# Fitting a nanobody to an acidic face of a cupin

A binder that covers a charged surface has to replace the water it pushes away. This site, on a cupin from Acidobacteriota, posed that problem alongside a second one: fitting a patch of valine and phenylalanine side chains lying among its aspartates and glutamates. All structures and binding effects described here were computed, not measured.

Target sequence: MKHIKLIKDPIHDRNADDAKDKTVEQLYDGTFRRLVEVRLRNNAVLARHHADVPITVYCISGKGVFAAGSELDEFQELRPGTLLTLEAGIEHEVVADPEVHILVTKFKAN

Starting nanobody: QVKLEESGGGSVQTGGSLRLTCAASGRTIDDYLVGWFRQAPGKEREFVSGITPSGSPFGYADSVKGRFTISRDNAKNTVDLQMNSLKPEDTAIYYCAAREFGSSSTATPPEFYWGQGTQVTVSS

Residues are numbered sequentially along each chain, not by an antibody scheme. A script chose the mutations, which were all in the binder, and each variant was built on and compared with the running best.

## F112L

The binder's Phe112, in CDR3, rested against the target's Phe75. The F112L variant was predicted to bind better and became the running best. Leucine lay against the target's Leu72 and Asp73 instead, and the binder's Leu33 also reached Leu72. A smaller, branched side chain probably let the binder settle around this short helix.

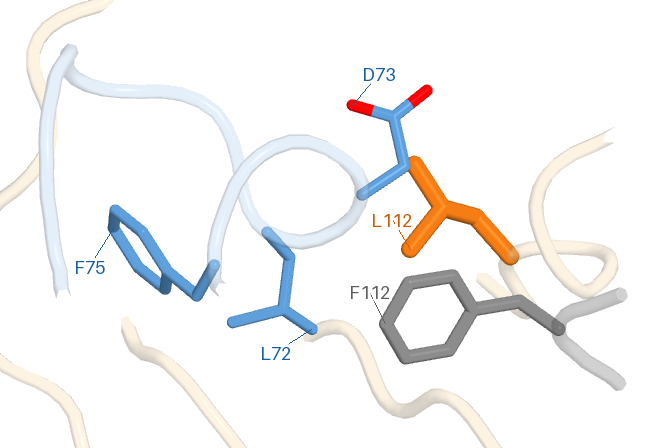
F112L beside the target's Leu72, Asp73 and Phe75, with the old side chain gray, the new one orange and target residues blue. The close-ups each come from a single predicted structure, whose polar contacts are dashed; some don't hold up in repeat predictions, and the text doesn't count them.

## V34I/G35D/F58I

In CDR1, Val34 and Gly35 grazed the target's Leu72, while CDR2's Phe58 covered the target's Ala67, Phe75 and Val95. Predicted binding suffered badly, and the variant was dropped. It had no reliable placement on the target. Losing the ring or adding a charge near nonpolar surface could each have contributed.

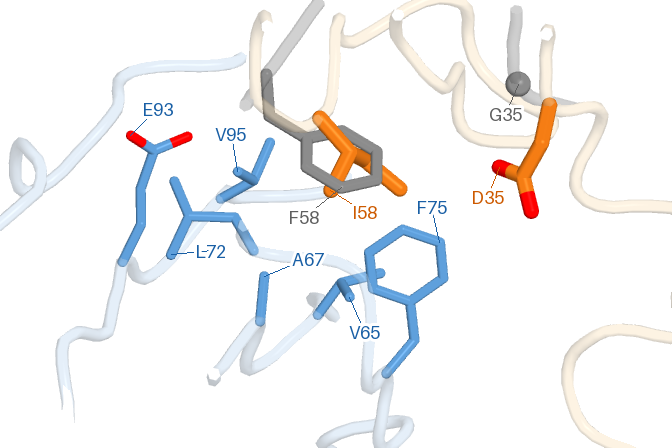
F58I and G35D with the target's Val65, Ala67, Leu72, Phe75, Glu93 and Val95.

## P57S

CDR2's Pro57 only brushed the target's Val45 and Val95. Per the model, P57S probably impaired recognition, so proline stayed. Serine still skimmed Val95, but the binder's neighboring Ser56 stopped leaning on the target's Asn43. Proline's rigid backbone may have helped shape the loop.

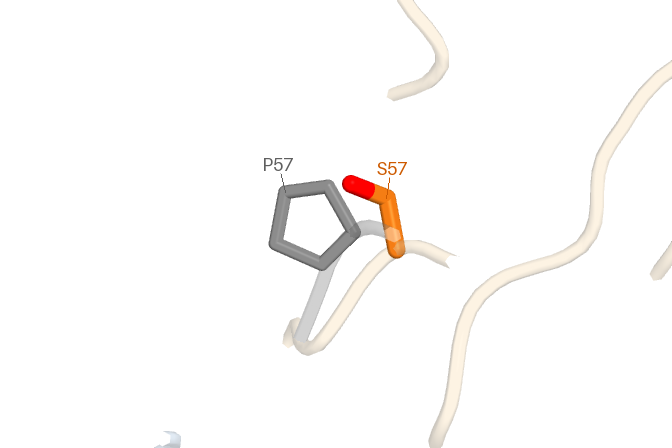
P57S, with no target residue near enough to be drawn.

## F58H

This mutation replaced only Phe58, the binder's ring over the target's Ala67, Phe75 and Val95. The F58H variant was predicted to bind far worse and was discarded. No dependable complex emerged. Histidine is aromatic too, but it is smaller and its polar nitrogens probably suited this greasy patch poorly.

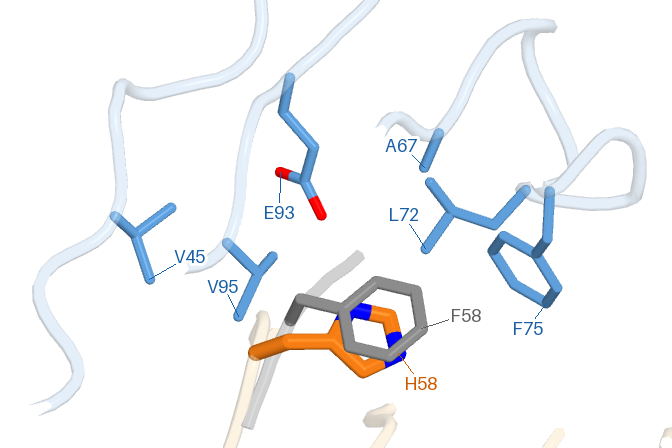
F58H among the target's Val45, Ala67, Leu72, Phe75, Glu93 and Val95.

## L33M/P53T/F101Y

Leu33 touched the target's Leu72 and Phe75, Pro53 grazed its Asp97, and CDR3's Phe101 lay across its Lys63, Val65 and Glu77. Modelled binding declined, and none of the mutations was kept.

The binder shifted. Met33 met the target's Phe75, Gln76 and Glu77, Thr53 hydrogen-bonded to its Glu77 and Arg79, and Tyr101 to its Thr82. The binder's Thr52 and Ser54 lost their respective bonds to the target's Asp97 and Asn43, apparently a poor trade.

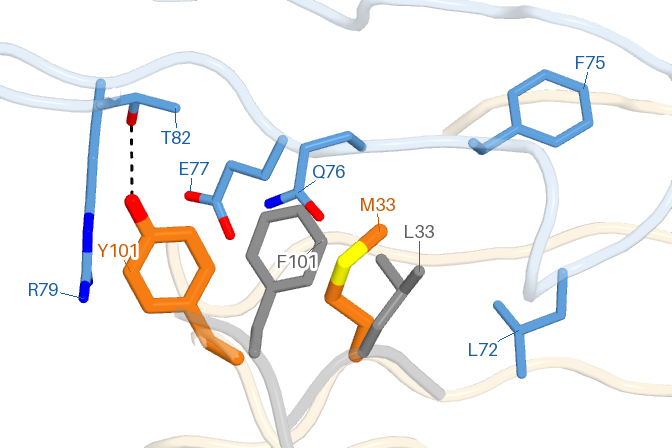
F101Y and L33M with the target's Leu72, Phe75, Gln76, Glu77, Arg79 and Thr82, the old binder laid onto the new pose.

## S54D

CDR2's Ser54 hydrogen-bonded to the target's Asn43 and Asp97. According to the model, S54D probably weakened recognition severely, and serine was retained. Aspartate kept the backbone bond to Asp97 but lost the side-chain bonds. It also put one negative charge beside another, so repulsion likely added to the cost.

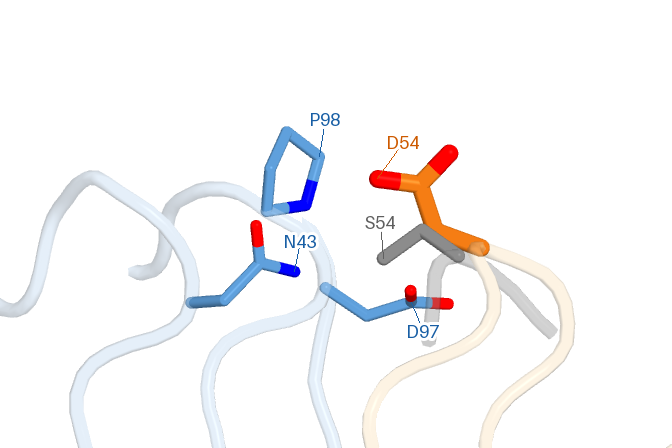
S54D with the target's Asn43, Asp97 and Pro98.

## G35A/R99N/F101Q

Gly35 sat at the edge of the target's Leu72. CDR3's Arg99 hydrogen-bonded to the target backbone at Leu72, Asp73 and Phe75, and Phe101 covered the target's Lys63, Val65 and Glu77. The variant was predicted to bind much worse and was rejected. It could not be placed with confidence. Asparagine lacks arginine's reach and charge, and glutamine lacks a nonpolar face, but no single cause was isolated.

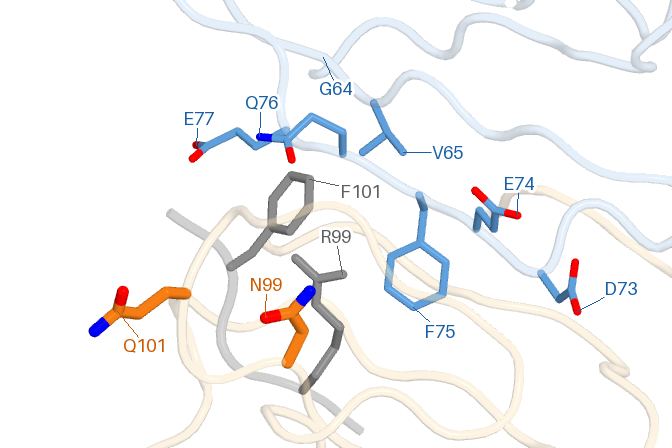
R99N and F101Q with the target's Gly64, Val65 and Asp73 through Glu77.

## A98Y

Ala98, at the base of CDR3, made only glancing contact with the target's Leu72. Computed binding fell sharply, so alanine stayed. Tyrosine found no lasting partner, and the binder's Leu33 and Arg99 stopped nestling against Leu72, although its Phe47 moved in. The bulky ring may have displaced its neighbors.

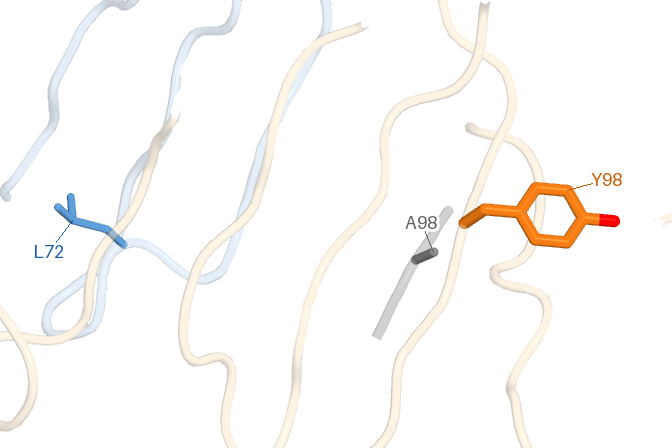
A98Y near the target's Leu72.

## G102S/P109K/L112F

Within CDR3, Gly102 made a backbone hydrogen bond to the target's Glu77, Pro109 brushed its Asp73, and Leu112 touched its Leu72 and Asp73. Per the model, this combination probably impaired recognition greatly, and it was set aside.

Ser102's backbone bonded to the target's Arg79 instead, Lys109 held no contact, and Phe112 returned to the target's Phe75. The binder's Leu33 and Arg99 lost contacts with Leu72, suggesting that the fit around the helix had come undone.

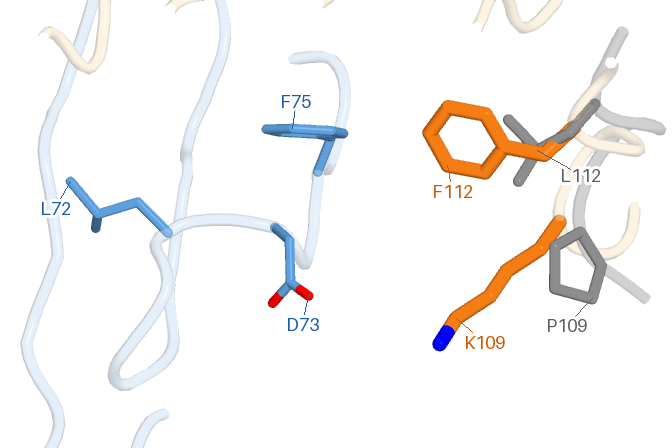
L112F and P109K with the target's Leu72, Asp73 and Phe75.

## P109K

Here Pro109, with its light touch on the target's Asp73, was changed alone. The P109K variant was predicted to bind better and became the running best. Lysine lay along the target's Asp73 and Glu74 and formed a salt bridge with Glu74, while the binder's Pro110 also reached Asp73. A long, positive side chain plausibly suited this acidic helix, and the preceding variant's other mutations had probably masked the benefit.

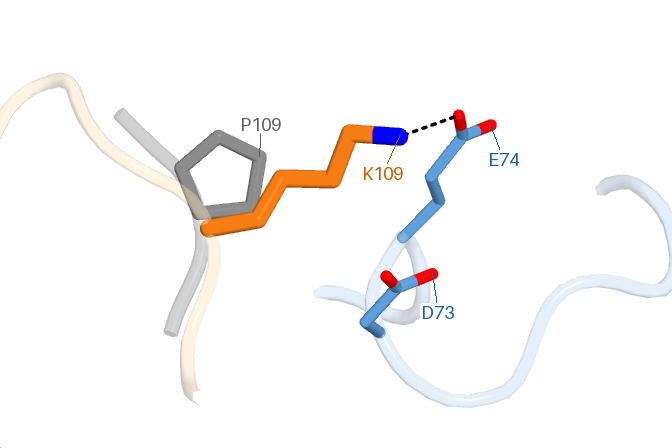
P109K with the target's Asp73 and Glu74.

## S103R

CDR3's Ser103 hovered by the target's Glu77 and Arg79. Predicted binding dropped steeply, and the mutation was not kept. Arginine remained just as loosely engaged and formed no salt bridge. Elsewhere, the binder's Leu33 lost the target's Leu72, and its Phe58 lost the target's Ala67. The local contacts did not explain so large a penalty.

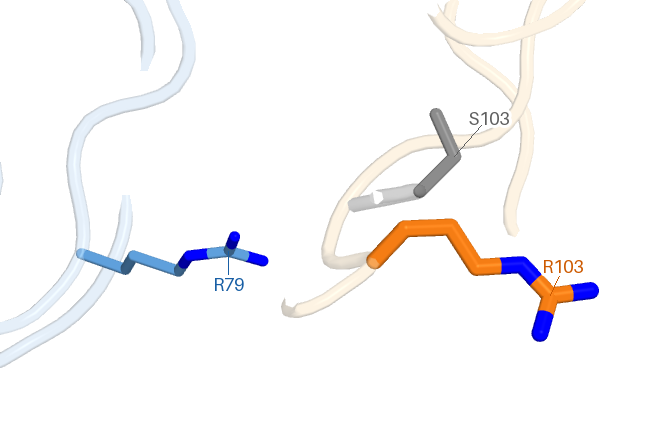
S103R near the target's Arg79.

## S56G

CDR2's Ser56 hydrogen-bonded to the target's Asn43 and to the backbone of its Ala96. In the model, S56G probably left recognition about intact, and the running best kept its serine. Glycine merely skimmed the target's Asn43 and Val95. The lost bonds may have been worth little more than bonds to water.

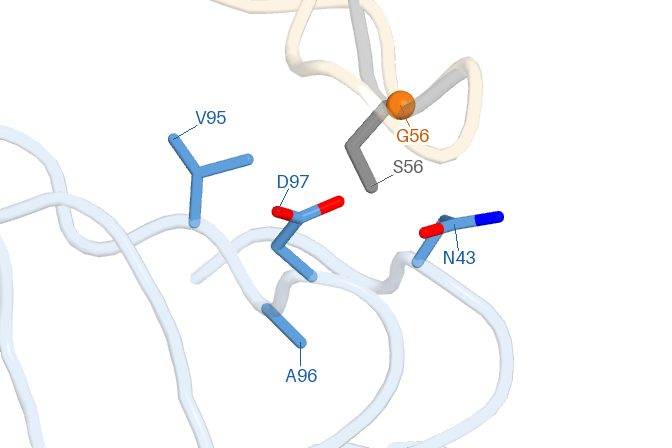
S56G with the target's Asn43, Val95, Ala96 and Asp97.

## G102L/S103R/S104T

Gly102 bonded through its backbone to the target's Glu77, Ser103 lay loosely by its Glu77 and Arg79, and Ser104 had no consistent contact. The variant was predicted to bind better, and all three mutations entered the running best.

Leu102 leaned on Glu77, while Thr104 stayed unengaged. Arg103 now formed a salt bridge with Glu77, a hydrogen bond to the target's Gln76, and backbone bonds to Glu77 and Arg79. The binder's Arg99 also paired with Glu77. Since S103R alone had fared badly, one or both neighboring mutations probably helped position the arginine.

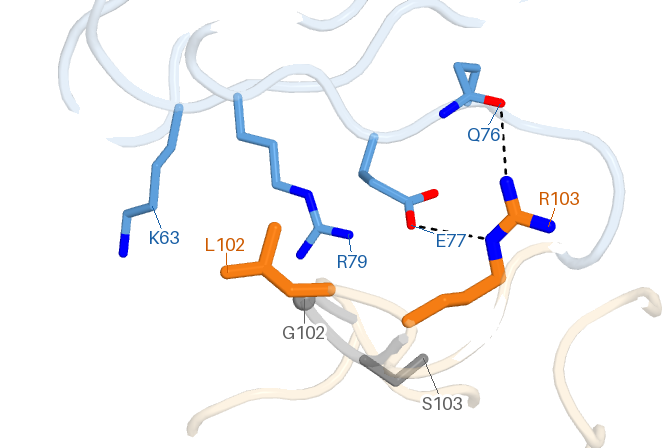
S103R and G102L with the target's Lys63, Gln76, Glu77 and Arg79.

## F58S

The binder's Phe58 still lay over the target's Ala67, Phe75 and Val95. Modelled binding suffered heavily with serine, so phenylalanine stayed. No trustworthy pose remained. Together with the histidine result, this suggested that the patch needed a large nonpolar surface above it.

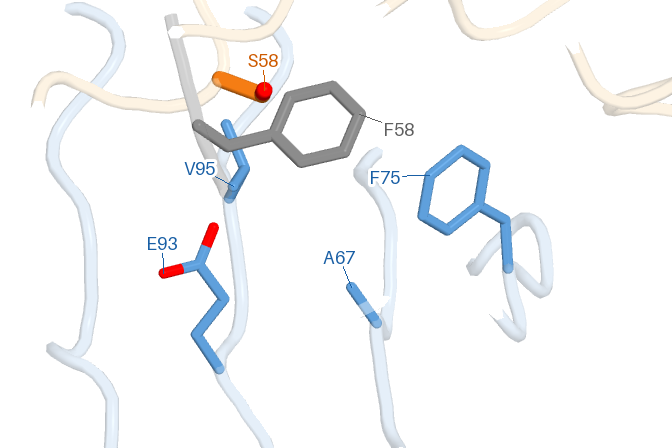
F58S with the target's Ala67, Phe75, Glu93 and Val95.

## T52L/S56A/G59R

In CDR2, Thr52 hydrogen-bonded to the target's Asp97, Ser56 to its Asn43 and Ala96, and Gly59, through the backbone, to its Glu93. Per the model, these mutations probably damaged recognition severely, and they were discarded. The binder's position became uncertain. Ser56 had proved dispensable, so suspicion fell more on losing Thr52's hydroxyl or crowding position 59.

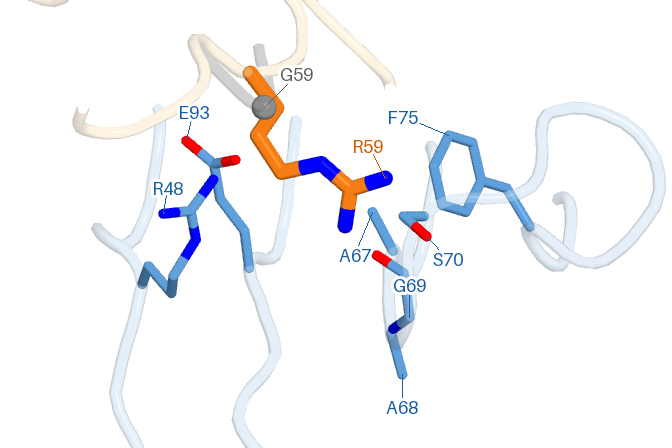
G59R with the target's Arg48, Ala67 through Ser70, Phe75 and Glu93, the variant laid onto the earlier design's pose.

## S56F/R103Q/K109F

Ser56 bonded to the target's Asn43 and Ala96, while Arg103 and Lys109 paired with its Glu77 and Glu74, respectively. The variant was predicted to bind far worse and was dropped. It yielded no credible complex. Removing both positive charges was a plausible cause, though a large ring at position 56 could also have interfered.

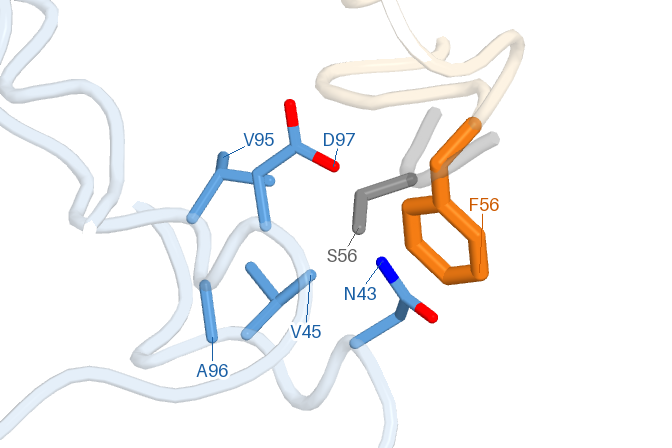
S56F with the target's Asn43, Val45, Val95, Ala96 and Asp97.

## P57A

The binder's Pro57 still made only faint contact with the target's Val45 and Val95. Computed binding fell a long way with alanine, and proline was retained. Ala57 grazed Val95, while the binder's Pro53 lost the target's Asp97 and its Phe58 slid from the target's Ala67 toward Val65. As with serine, a loosened loop seemed the likeliest explanation.

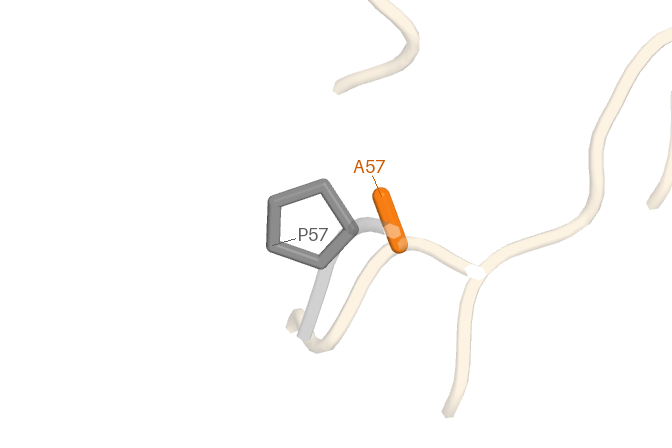
P57A, with no target residue close enough to appear.

## K109P/P110G/L112F

Lys109 paired with the target's Glu74, Pro110 touched its Asp73, and Leu112 met its Leu72 and Asp73. The model indicated that recognition was probably much impaired, so the running best stood. Pro109 and Gly110 held no contacts, and Phe112 went back to the target's Phe75. Reversing two earlier gains while making the loop more flexible at position 110 probably cost CDR3 its hold on the helix.

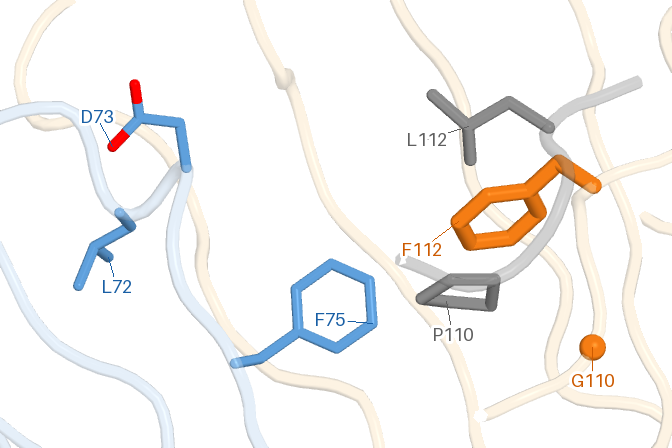
L112F and P110G with the target's Leu72, Asp73 and Phe75.

## A98V/F101Y/L102M

Ala98 brushed the target's Leu72, Phe101 spanned its Lys63, Gly64, Val65, Glu77 and Asp97, and Leu102 rested on its Glu77. The variant was predicted to bind much worse and was not kept. Its placement was too uncertain to read contacts from. Extra bulk at position 98 or a hydroxyl on the enclosed ring at 101 might have been responsible, but neither was tested separately.

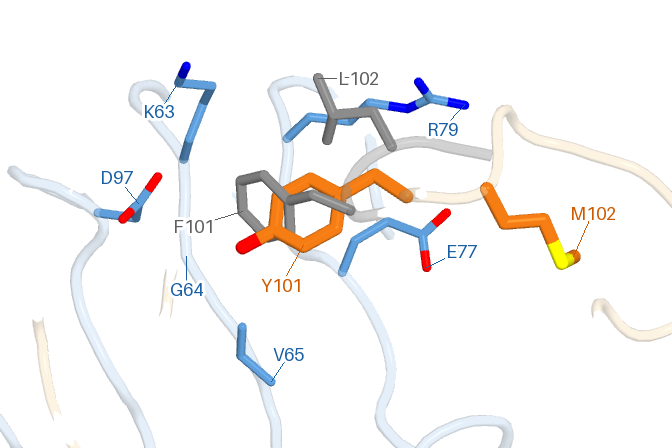
F101Y and L102M with the target's Lys63, Gly64, Val65, Glu77, Arg79 and Asp97, the variant laid onto the earlier design's pose.

## The final design

The best design overall carried G102L/S103R/S104T/P109K/F112L, all in CDR3. It was predicted to bind far better than the starting nanobody, with a confidently modelled interface.

Final nanobody: QVKLEESGGGSVQTGGSLRLTCAASGRTIDDYLVGWFRQAPGKEREFVSGITPSGSPFGYADSVKGRFTISRDNAKNTVDLQMNSLKPEDTAIYYCAAREFLRTSTATKPELYWGQGTQVTVSS

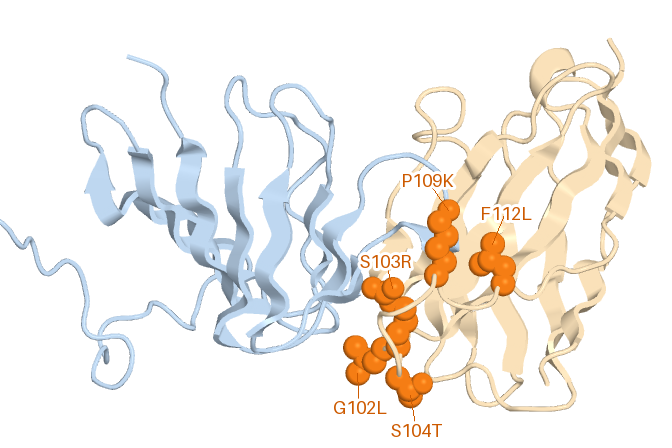
The final complex, with the target pale blue, the binder pale orange and side chains that differ from the start as orange spheres.

## What this target wants from a binder

The predictions favor nonpolar cover for the target's strands and positive charge for its glutamates. The binder's Phe58 belongs over the target's Ala67, Phe75 and Val95, and Leu112 against its Leu72 and Asp73. Phe101 over the target's Val65 also looks worth keeping, though it was only ever changed alongside other residues.

On the acidic side, the predictions favor Lys109 for the target's Glu74, and Arg99 and Arg103 for its Glu77, with Arg103 helping only in the company of Leu102 and Thr104. In CDR2, they favor small hydroxyl side chains at 52 and 54 facing the target's Asp97, and proline at 57 despite its scant contact. Position 56 tolerates glycine.

They argue against a negative charge beside the target's Asp97, a smaller polar residue at binder position 58, a bulky ring at 98, and a return to phenylalanine at 112.